# Tuning a nanobody against Helicobacter CheW

How does a binder cover a hydrophobic patch while also satisfying the charges around it? This site on the Helicobacter chemotaxis protein CheW poses that problem, with phenylalanine, leucine, isoleucine and methionine side chains lying among acidic and basic ones.

Target sequence: MNEQLKEVFDKQQNKKPTGEGVGFDEETLQVISFDVGSEEFAVPILNVKEIVKPIDYTRVPGTPNYVMGVFSLRGSIFPLINLRLRFGLSAIKQDQDTRYLVVYHKDEVVGFVIDKLNEAVRINYSDIDPVPDTISESEELMQGIGKREDRLITILRVENLLKRVF

Starting nanobody: QVQLQESGGGLVQAGGSLRLSCAASGTIDSLNGMGWYRQAPGKQREWVAGIISLGATVYADFVKGRFTISRDNAKNTVFLQMNSLKPEDTAVYYCNRGARRRTSGGEPWGKGTQVTVSS

Modelled complex:
Amino acid sequence: MNEQLKEVFDKQQNKKPTGEGVGFDEETLQVISFDVGSEEFAVPILNVKEIVKPIDYTRVPGTPNYVMGVFSLRGSIFPLINLRLRFGLSAIKQDQDTRYLVVYHKDEVVGFVIDKLNEAVRINYSDIDPVPDTISESEELMQGIGKREDRLITILRVENLLKRVF
Amino acid sequence: QVQLQESGGGLVQAGGSLRLSCAASGTIDSLNGMGWYRQAPGKQREWVAGIISLGATVYADFVKGRFTISRDNAKNTVFLQMNSLKPEDTAVYYCNRGARRRTSGGEPWGKGTQVTVSS
Repeated sequence: MNEQLKEVFDKQQNKKPTGEGVGFDEETLQVISFDVGSEEFAVPILNVKEIVKPIDYTRVPGTPNYVMGVFSLRGSIFPLINLRLRFGLSAIKQDQDTRYLVVYHKDEVVGFVIDKLNEAVRINYSDIDPVPDTISESEELMQGIGKREDRLITILRVENLLKRVF
Repeated sequence: QVQLQESGGGLVQAGGSLRLSCAASGTIDSLNGMGWYRQAPGKQREWVAGIISLGATVYADFVKGRFTISRDNAKNTVFLQMNSLKPEDTAVYYCNRGARRRTSGGEPWGKGTQVTVSS
């Protein structure tokens, strides 16, 4: 487990024990929470490969504006996507909170630039509102809207988030 | 900087309707996640409704079925349609960035728009 991902687990505010709670609580979803703009998003923790601080990337011509390029991580090359631009927000200058969230589904791996990493969050499925099916194409990126205390967390559908990266 | 201006409030009888507007000027991402809030005198500001950047809408339980949030990106405007108004809906209504902001938020609030519902 890389140090950034371990730090997320160490900062977890949920009191549920990791090994004991996972196998016995089929009613919750565990996610890694992060900020993009003024909103909180998350992906299922099982789809997170790695979280790293920004590293150099190589621009790839002829790609959509939200594709920053490719970056190398331990000998493997991955696409790097600007989530702000993917979601229709303005880009910002990176700072000390910026992270690359490396996400995978099956054989596809993509890095996403996020504004700030938060923590692992366990959300009851009963607290996840479904997204209406036919509002827009951007809604295919959402698995649901998690409500936890006073937080509103958009849970992303990883298979669709990785689809059509190029 | 994004500038937000609330309008559309007024005096209405119970059971009536009002449509609030939140006009934004400034950067292109001003409407990508927006929320409505309200504050009655002597009470804490409370979240009413939100529209997230990806388009989904979310509502507080006390307004479900009565209020509808929407946006018109061409006009840089977010709306709150309020139907079946009750005297307890009387408050100053505010919009702000983020579909639902935590209370420890940094961005300043505008002056809001007064909604008064008479019995």

Numbering runs sequentially along each chain, without an antibody numbering scheme. All structures and outcomes here come from computation, not measurement. Every substitution is in the nanobody, and each variant is built on and compared with the working design, the best up to that point.

## p.Val58Ala

Q: The nanobody's Val58, in CDR2, packs against CheW's Ile145 and Leu152. What happens when it becomes alanine?

A: Predicted affinity decreases sharply, and no reliable binding pose emerges. Removing two methyl groups may leave a hydrophobic gap in the starting arrangement.

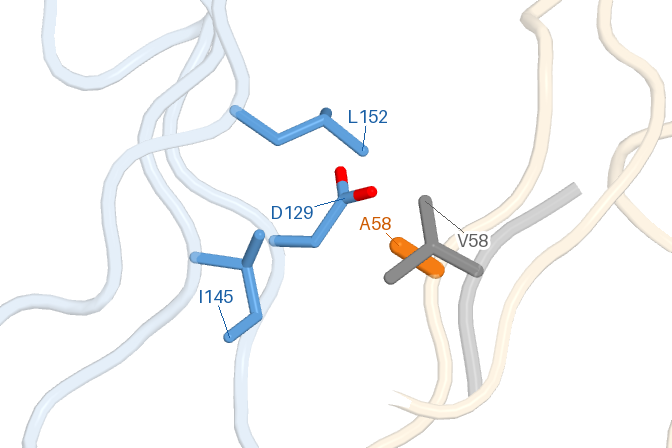
p.Val58Ala near CheW's Asp129, Ile145 and Leu152, with the old side chain gray, the new one orange and target residues blue. Each close-up shows one of several predicted models, with close polar atoms joined by dashes; only those that persist from model to model count as bonds in the text.

## p.Ser53Arg

Q: Ser53 in CDR2 hydrogen-bonds to CheW's Glu39 through both backbone and side chain. How does arginine fare here?

A: The variant ranks far lower and cannot be placed with confidence. Although arginine's charge complements glutamate, its length may be hard to accommodate in this version of the interface.

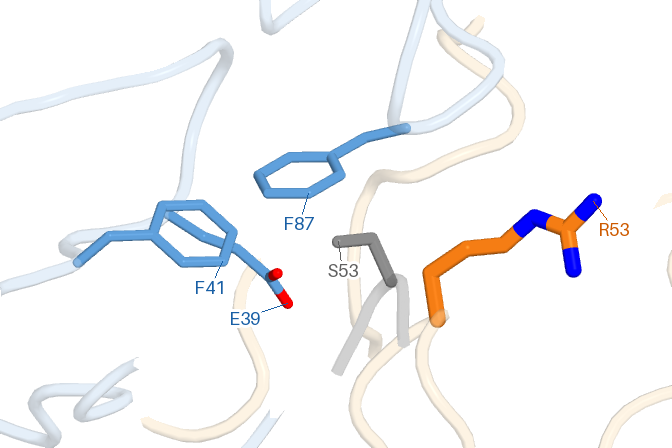
p.Ser53Arg with the target's Glu39, Phe41 and Phe87.

## p.Val58Met

Q: What if Val58, lying against the target's Ile145 and Leu152, becomes the longer methionine?

A: It underperforms in silico. Met58 reaches the same two residues and the nanobody's Asn32 gains a hydrogen bond to CheW's Ser38, but Ile52 loses contact with the target's Thr154. The extra length may nudge CDR2 out of place.

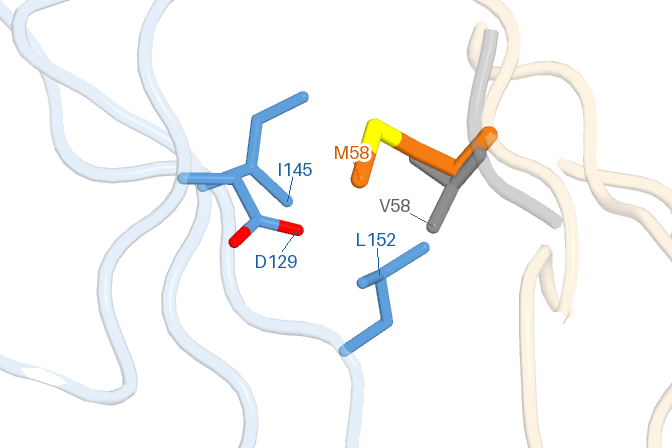
p.Val58Met with the target's Asp129, Ile145 and Leu152.

## p.Val58Ala/p.Ala99Gly

Q: Val58 rests on CheW's Ile145 and Leu152, while Ala99 in CDR3 only grazes its Glu39 and Leu152. What does shrinking both do?

A: The calculation strongly disfavors the pair and yields no dependable pose. Glycine at 99 evidently does not make up for alanine at 58.

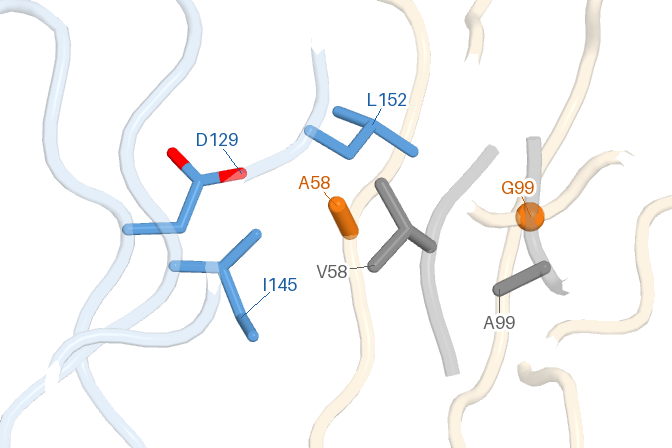
The p.Val58Ala/p.Ala99Gly variant near the target's Asp129, Ile145 and Leu152.

## p.Asp29Val/p.Leu54Met

Q: Asp29 in CDR1 touches CheW's Leu89. Leu54 in CDR2 nestles against the target's Phe41, Phe87, Ser138 and Met142, with a backbone hydrogen bond to Ser138. How do valine and methionine compare?

A: They are predicted to impair binding severely, leaving the pose uncertain. Flexible methionine may fill the hydrophobic patch less well than leucine, but the two substitutions cannot be judged separately.

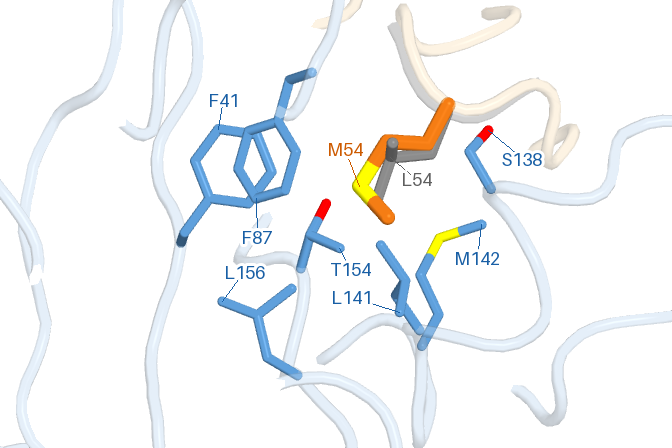
p.Leu54Met among the target's Phe41, Phe87, Ser138 and Met142.

## p.Ile52Val/p.Ser53Arg/p.Val58Ala

Q: In CDR2, Ile52 contacts CheW's Met142 and Thr154, Ser53 bonds to its Glu39, and Val58 covers its Ile145 and Leu152. What follows from changing all three?

A: The variant ranks much lower, with no trustworthy pose. Two of these substitutions were already disfavored singly in this background, so little can be learned about valine at 52.

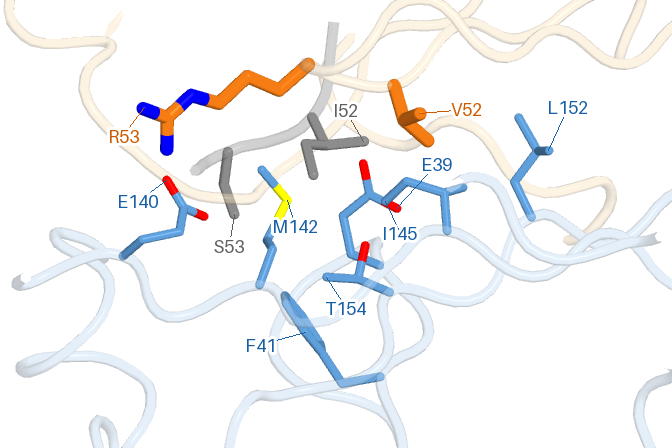
p.Ile52Val and p.Ser53Arg near the target's Glu39, Met142, Ile145 and Thr154.

## p.Ser53Arg/p.Val58Ala/p.Ala99Gly

Q: Ser53 bonds to CheW's Glu39, Val58 meets its Ile145 and Leu152, and Ala99 sits at the margin. How does this combination of arginine, alanine and glycine do?

A: It underperforms badly, and again no convincing complex forms. Disturbing two CDR2 contacts together probably costs more than a freer CDR3 can repay.

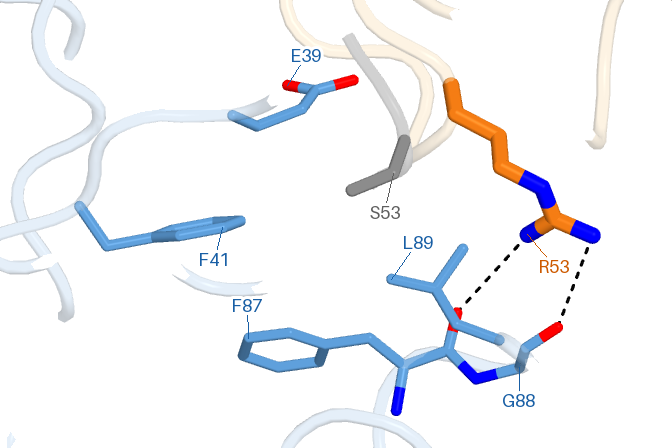
p.Ser53Arg with the target's Glu39, Phe41, Phe87, Gly88 and Leu89.

## p.Ala56Gly/p.Val58Ala/p.Ala99Gly

Q: Ala56 in CDR2 touches CheW's Met142 and makes a backbone hydrogen bond to its Glu139. Val58 lies on the target's Ile145 and Leu152, and Ala99 brushes Glu39 and Leu152. What if all three get smaller?

A: Predicted affinity increases greatly, and this becomes the working design. The nanobody shifts its pose. Gly56 only skims the target, while Ala58 now packs against CheW's Asp129, Ile145 and Lys147. The framework's Trp47 settles onto the target's Lys147 and Leu152, and Ile52 reaches Ile145. Gly99 remains marginal. In CDR3, Arg100 gives up its packing on Asp150 and Leu152, and Arg102 escapes the like charge of CheW's Arg151.

The same variant without p.Ala56Gly was strongly disfavored, so glycine at 56 makes the difference in this combination. Its flexibility may let CDR2 adopt a position where a small residue at 58 fits.

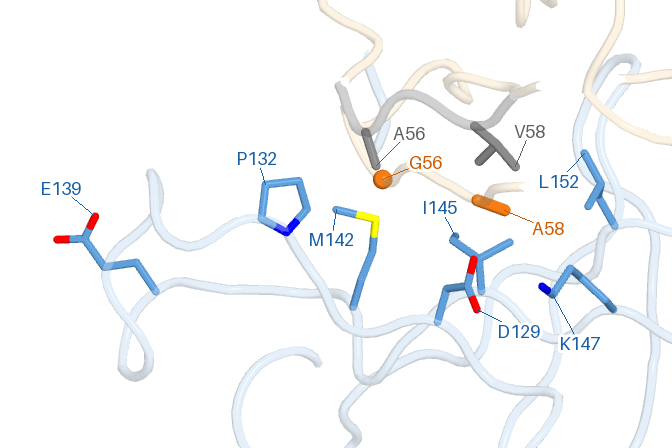
p.Val58Ala and p.Ala56Gly with the target's Asp129, Pro132, Glu139, Met142, Ile145 and Lys147.

## p.Ser53Ala

Q: Ser53 still makes backbone and side-chain hydrogen bonds to CheW's Glu39. What is the effect of removing its hydroxyl?

A: The variant ranks far lower. Ala53 merely rests against the target's Glu39 and Phe41, with both bonds gone. Trp47 also loses CheW's Lys147, and Ala58 loses Asp129 and Ile145, suggesting that polar anchoring at 53 steadies the wider interface.

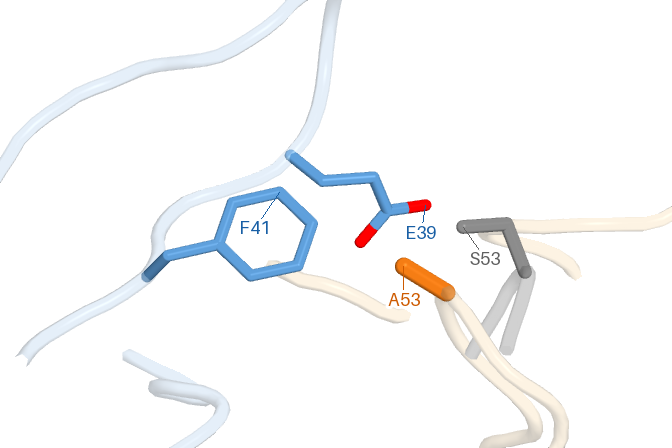
p.Ser53Ala with the target's Glu39 and Phe41.

## p.Leu31Pro/p.Ala58Asp/p.Arg101Met

Q: Leu31 in CDR1 contacts CheW's Leu89, Ala58 fits against its Asp129, Ile145 and Lys147, and Arg101 in CDR3 forms a salt bridge with its Asp150. What do proline, aspartate and methionine bring?

A: Predicted affinity decreases steeply, and no pose is credible. Any of them could contribute: proline constrains the backbone, aspartate puts a negative charge near Asp129 and hydrophobic Ile145, and methionine cannot form the salt bridge.

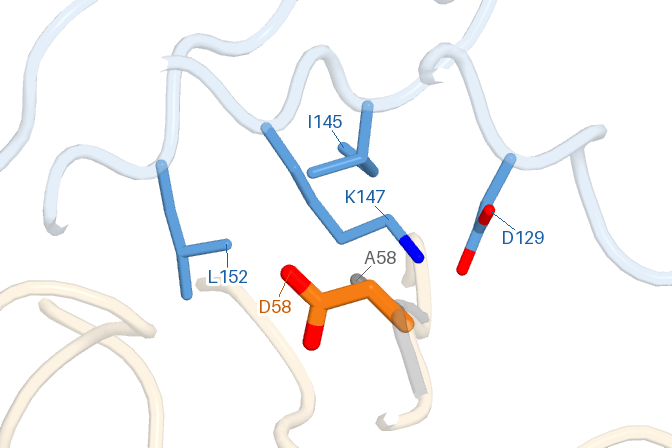
p.Ala58Asp, with the variant laid onto the earlier design's pose, near the target's Asp129, Ile145, Lys147 and Leu152.

## p.Ile52Val

Q: Ile52 now packs against CheW's Ile145 and Thr154. What does trimming it to valine do?

A: The substitution is predicted to improve binding and is carried into the working design. Val52 keeps the Ile145 contact and drops Thr154. The smaller branched side chain may fit the shifted pose more comfortably, though the contacts alone do not explain the gain.

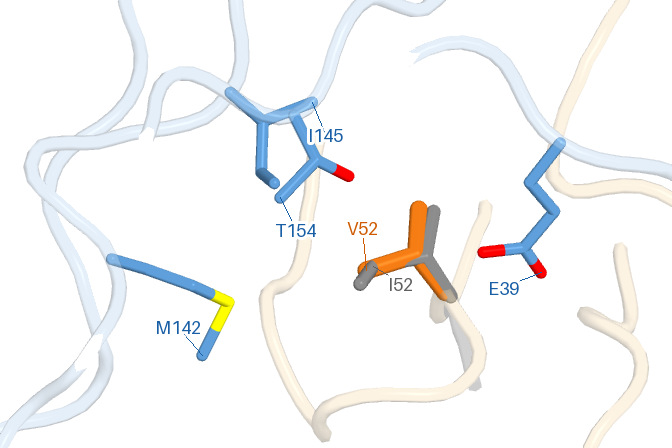
p.Ile52Val with the target's Glu39, Met142, Ile145 and Thr154.

## p.Val52Ile/p.Gly99Phe/p.Arg100Gly

Q: Val52 touches CheW's Ile145, and Gly99 lies just within reach of its Glu39 and Leu152. Arg100 makes a salt bridge to the target's Asp35 and a backbone-to-backbone hydrogen bond with Leu152. How does replacing all three turn out?

A: The calculation heavily disfavors the variant and finds no secure pose. Besides undoing the gain at 52, it removes a salt bridge and adds a bulky ring, either of which could unsettle CDR3.

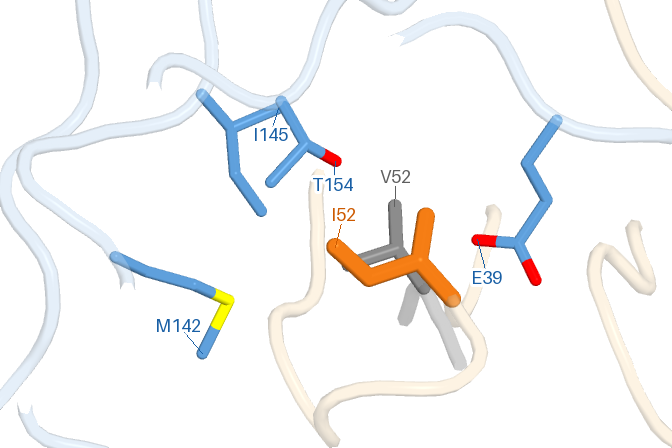
p.Val52Ile with the target's Glu39, Met142, Ile145 and Thr154.

## p.Gly99Arg

Q: Gly99 has only glancing contact with CheW's Glu39 and Leu152. What happens with arginine in its place?

A: The variant ranks lower. Arg99 skims the target's Ser38, Asp150, Arg151 and Leu152 without forming a salt bridge. Leu54 regains its backbone bond to CheW's Ser138, but Thr57 loses contact with Pro132. The added bulk seems to disturb the fit for little return.

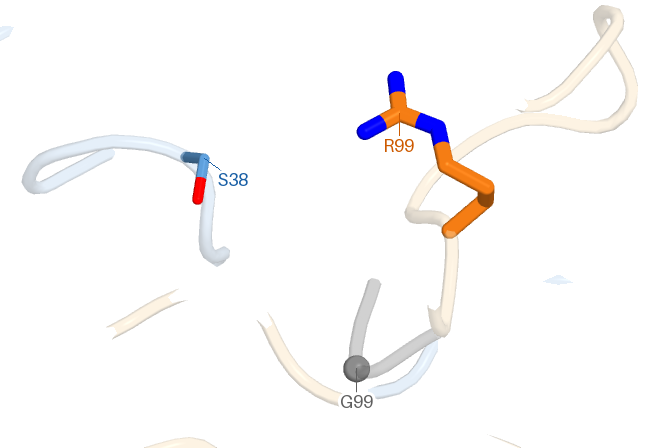
p.Gly99Arg beside the target's Ser38, with the old binder laid onto the new pose.

## p.Leu54Phe

Q: Leu54 sits against CheW's Phe41, Phe87 and Met142. How does an aromatic ring compare?

A: Phenylalanine underperforms in silico. It touches the same three residues, so the contacts offer no clear explanation. Leucine's branched shape may match the patch better than a rigid, flat ring.

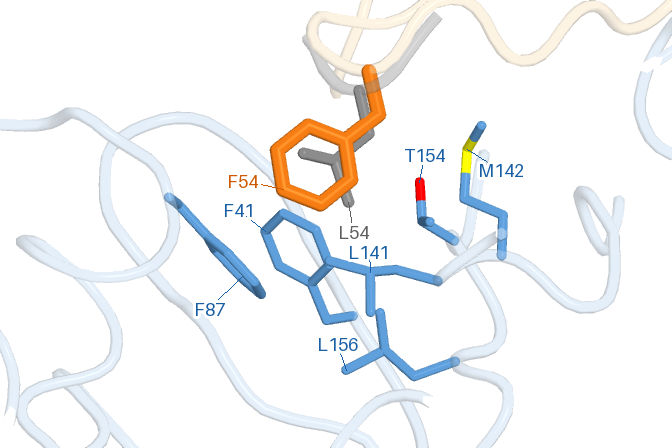
p.Leu54Phe among the target's Phe41, Phe87, Leu141 and Met142.

## p.Asn32Gln/p.Ser53Arg

Q: Asn32 in CDR1 hydrogen-bonds to CheW's Ser38, and Ser53 to its Glu39. What comes of lengthening both?

A: The pair outperforms the working design in silico and replaces it. Gln32 barely reaches Ser38. Arg53 keeps the backbone bond to Glu39 and trades serine's side-chain bond for hydrogen bonds to the backbone of CheW's Phe87 and Gly88, while lying along Leu89.

Arginine here was strongly disfavored in the starting background. The shifted pose or the other substitutions, including Gln32, may now give it room, and neither member of this pair can take sole credit.

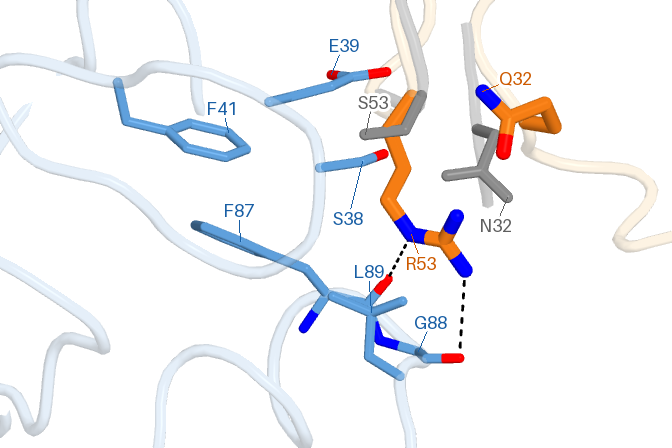
p.Ser53Arg and p.Asn32Gln with the target's Ser38, Glu39, Phe87, Gly88 and Leu89.

## p.Thr103Ser

Q: Thr103 in CDR3 hydrogen-bonds to CheW's Asp150. What changes with serine?

A: Predicted affinity is essentially unchanged, and threonine stays. Ser103 keeps the bond and adds another through its backbone. Threonine's methyl group appears to matter little.

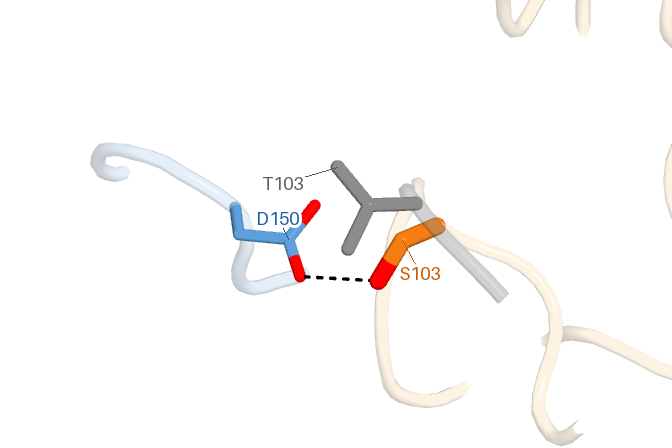
p.Thr103Ser with the target's Asp150.

## p.Gly55Arg/p.Thr57Ile/p.Tyr59Asp

Q: In CDR2, Gly55 grazes CheW's Pro132 and Met142, Thr57 packs on Pro132, and Tyr59 makes backbone hydrogen bonds to the target's Asp129 and Lys147. How do arginine, isoleucine and aspartate perform together?

A: They are predicted to impair binding greatly. Arg55 gains a salt bridge to CheW's Glu140, Ile57 still meets Pro132, and Asp59 keeps the backbone bonds but brings its negative charge close to Asp129. That repulsion, or lost flexibility at 55, may outweigh the new bridge, though neither is tested alone.

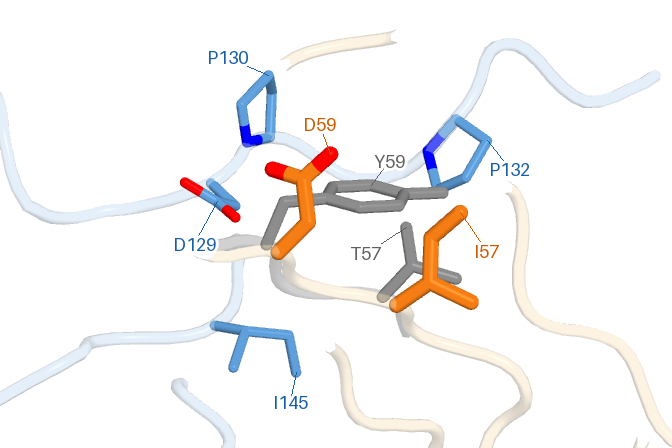
p.Tyr59Asp and p.Thr57Ile with the target's Asp129, Pro130, Pro132 and Ile145.

## p.Arg53Tyr

Q: Arg53 bonds to CheW's Glu39 and the backbone of Phe87 and Gly88, and lies along Leu89. What does tyrosine do in that position?

A: The calculation disfavors it. Tyr53 keeps those contacts and adds packing on Phe87, so they do not account for the decline. Arginine's positive charge may better suit the backbone carbonyls and nearby Glu39.

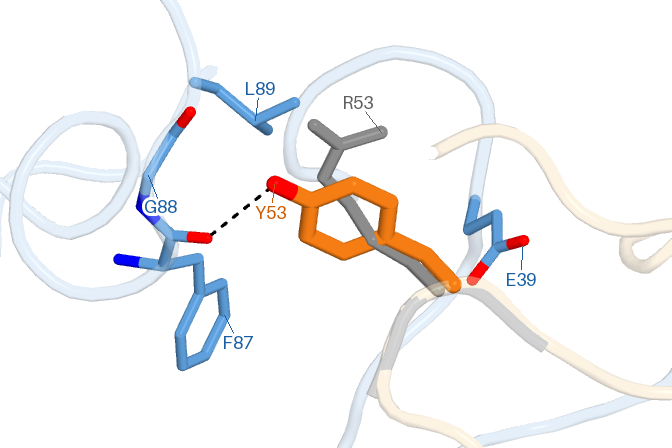
p.Arg53Tyr with the target's Glu39, Phe87, Gly88 and Leu89.

## The resulting design

The best design overall carries p.Asn32Gln/p.Ile52Val/p.Ser53Arg/p.Ala56Gly/p.Val58Ala/p.Ala99Gly. It ranks far higher than the starting nanobody, and its interface is predicted with confidence.

Final nanobody: QVQLQESGGGLVQAGGSLRLSCAASGTIDSLQGMGWYRQAPGKQREWVAGIVRLGGTAYADFVKGRFTISRDNAKNTVFLQMNSLKPEDTAVYYCNRGGRRRTSGGEPWGKGTQVTVSS

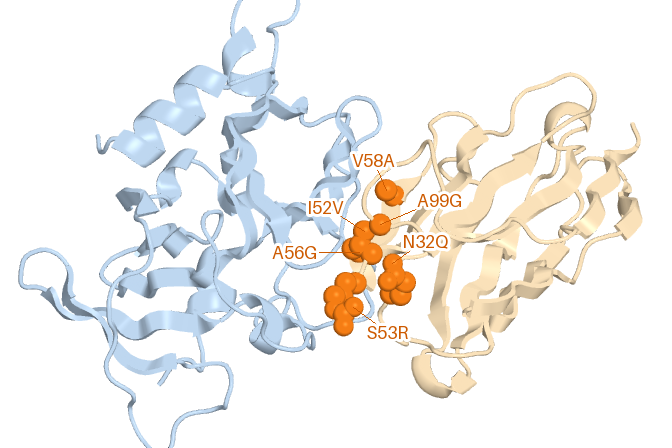
The whole final complex, with CheW pale blue, the nanobody pale orange and side chains that differ from the start shown as orange spheres.

## What this site wants from a binder

The predictions favor a compact hydrophobic CDR2: leucine at 54 against CheW's Phe41, Phe87 and Met142, valine at 52 against Ile145, and alanine at 58, provided it is accompanied by glycine at 56. The framework's Trp47 extends this packing over the target's Lys147 and Leu152. Position 53 needs hydrogen bonding, and in the final background arginine does best, reaching the backbone of CheW's Phe87 and Gly88.

Polar contacts surround that core in the model. The nanobody's Arg100 and Arg101 pair with CheW's Asp35 and Asp150, and a hydroxyl at 103 also bonds to Asp150. Its Asp61 and Lys64 pair with the target's Lys147 and Asp129, while the backbones of Gly33, Tyr59 and Arg102 add hydrogen bonds. Most of these are not tested individually.

The calculations argue against extra bulk at 54, 58 and 99, and against alanine at 53. More tentatively, since the evidence comes from combined substitutions, they discourage acidic side chains near CheW's Asp129 and removal of the CDR3 arginines at 100 and 101. These preferences depend on context: substitutions disfavored in the starting nanobody can belong in a higher-ranked design once their neighbors change.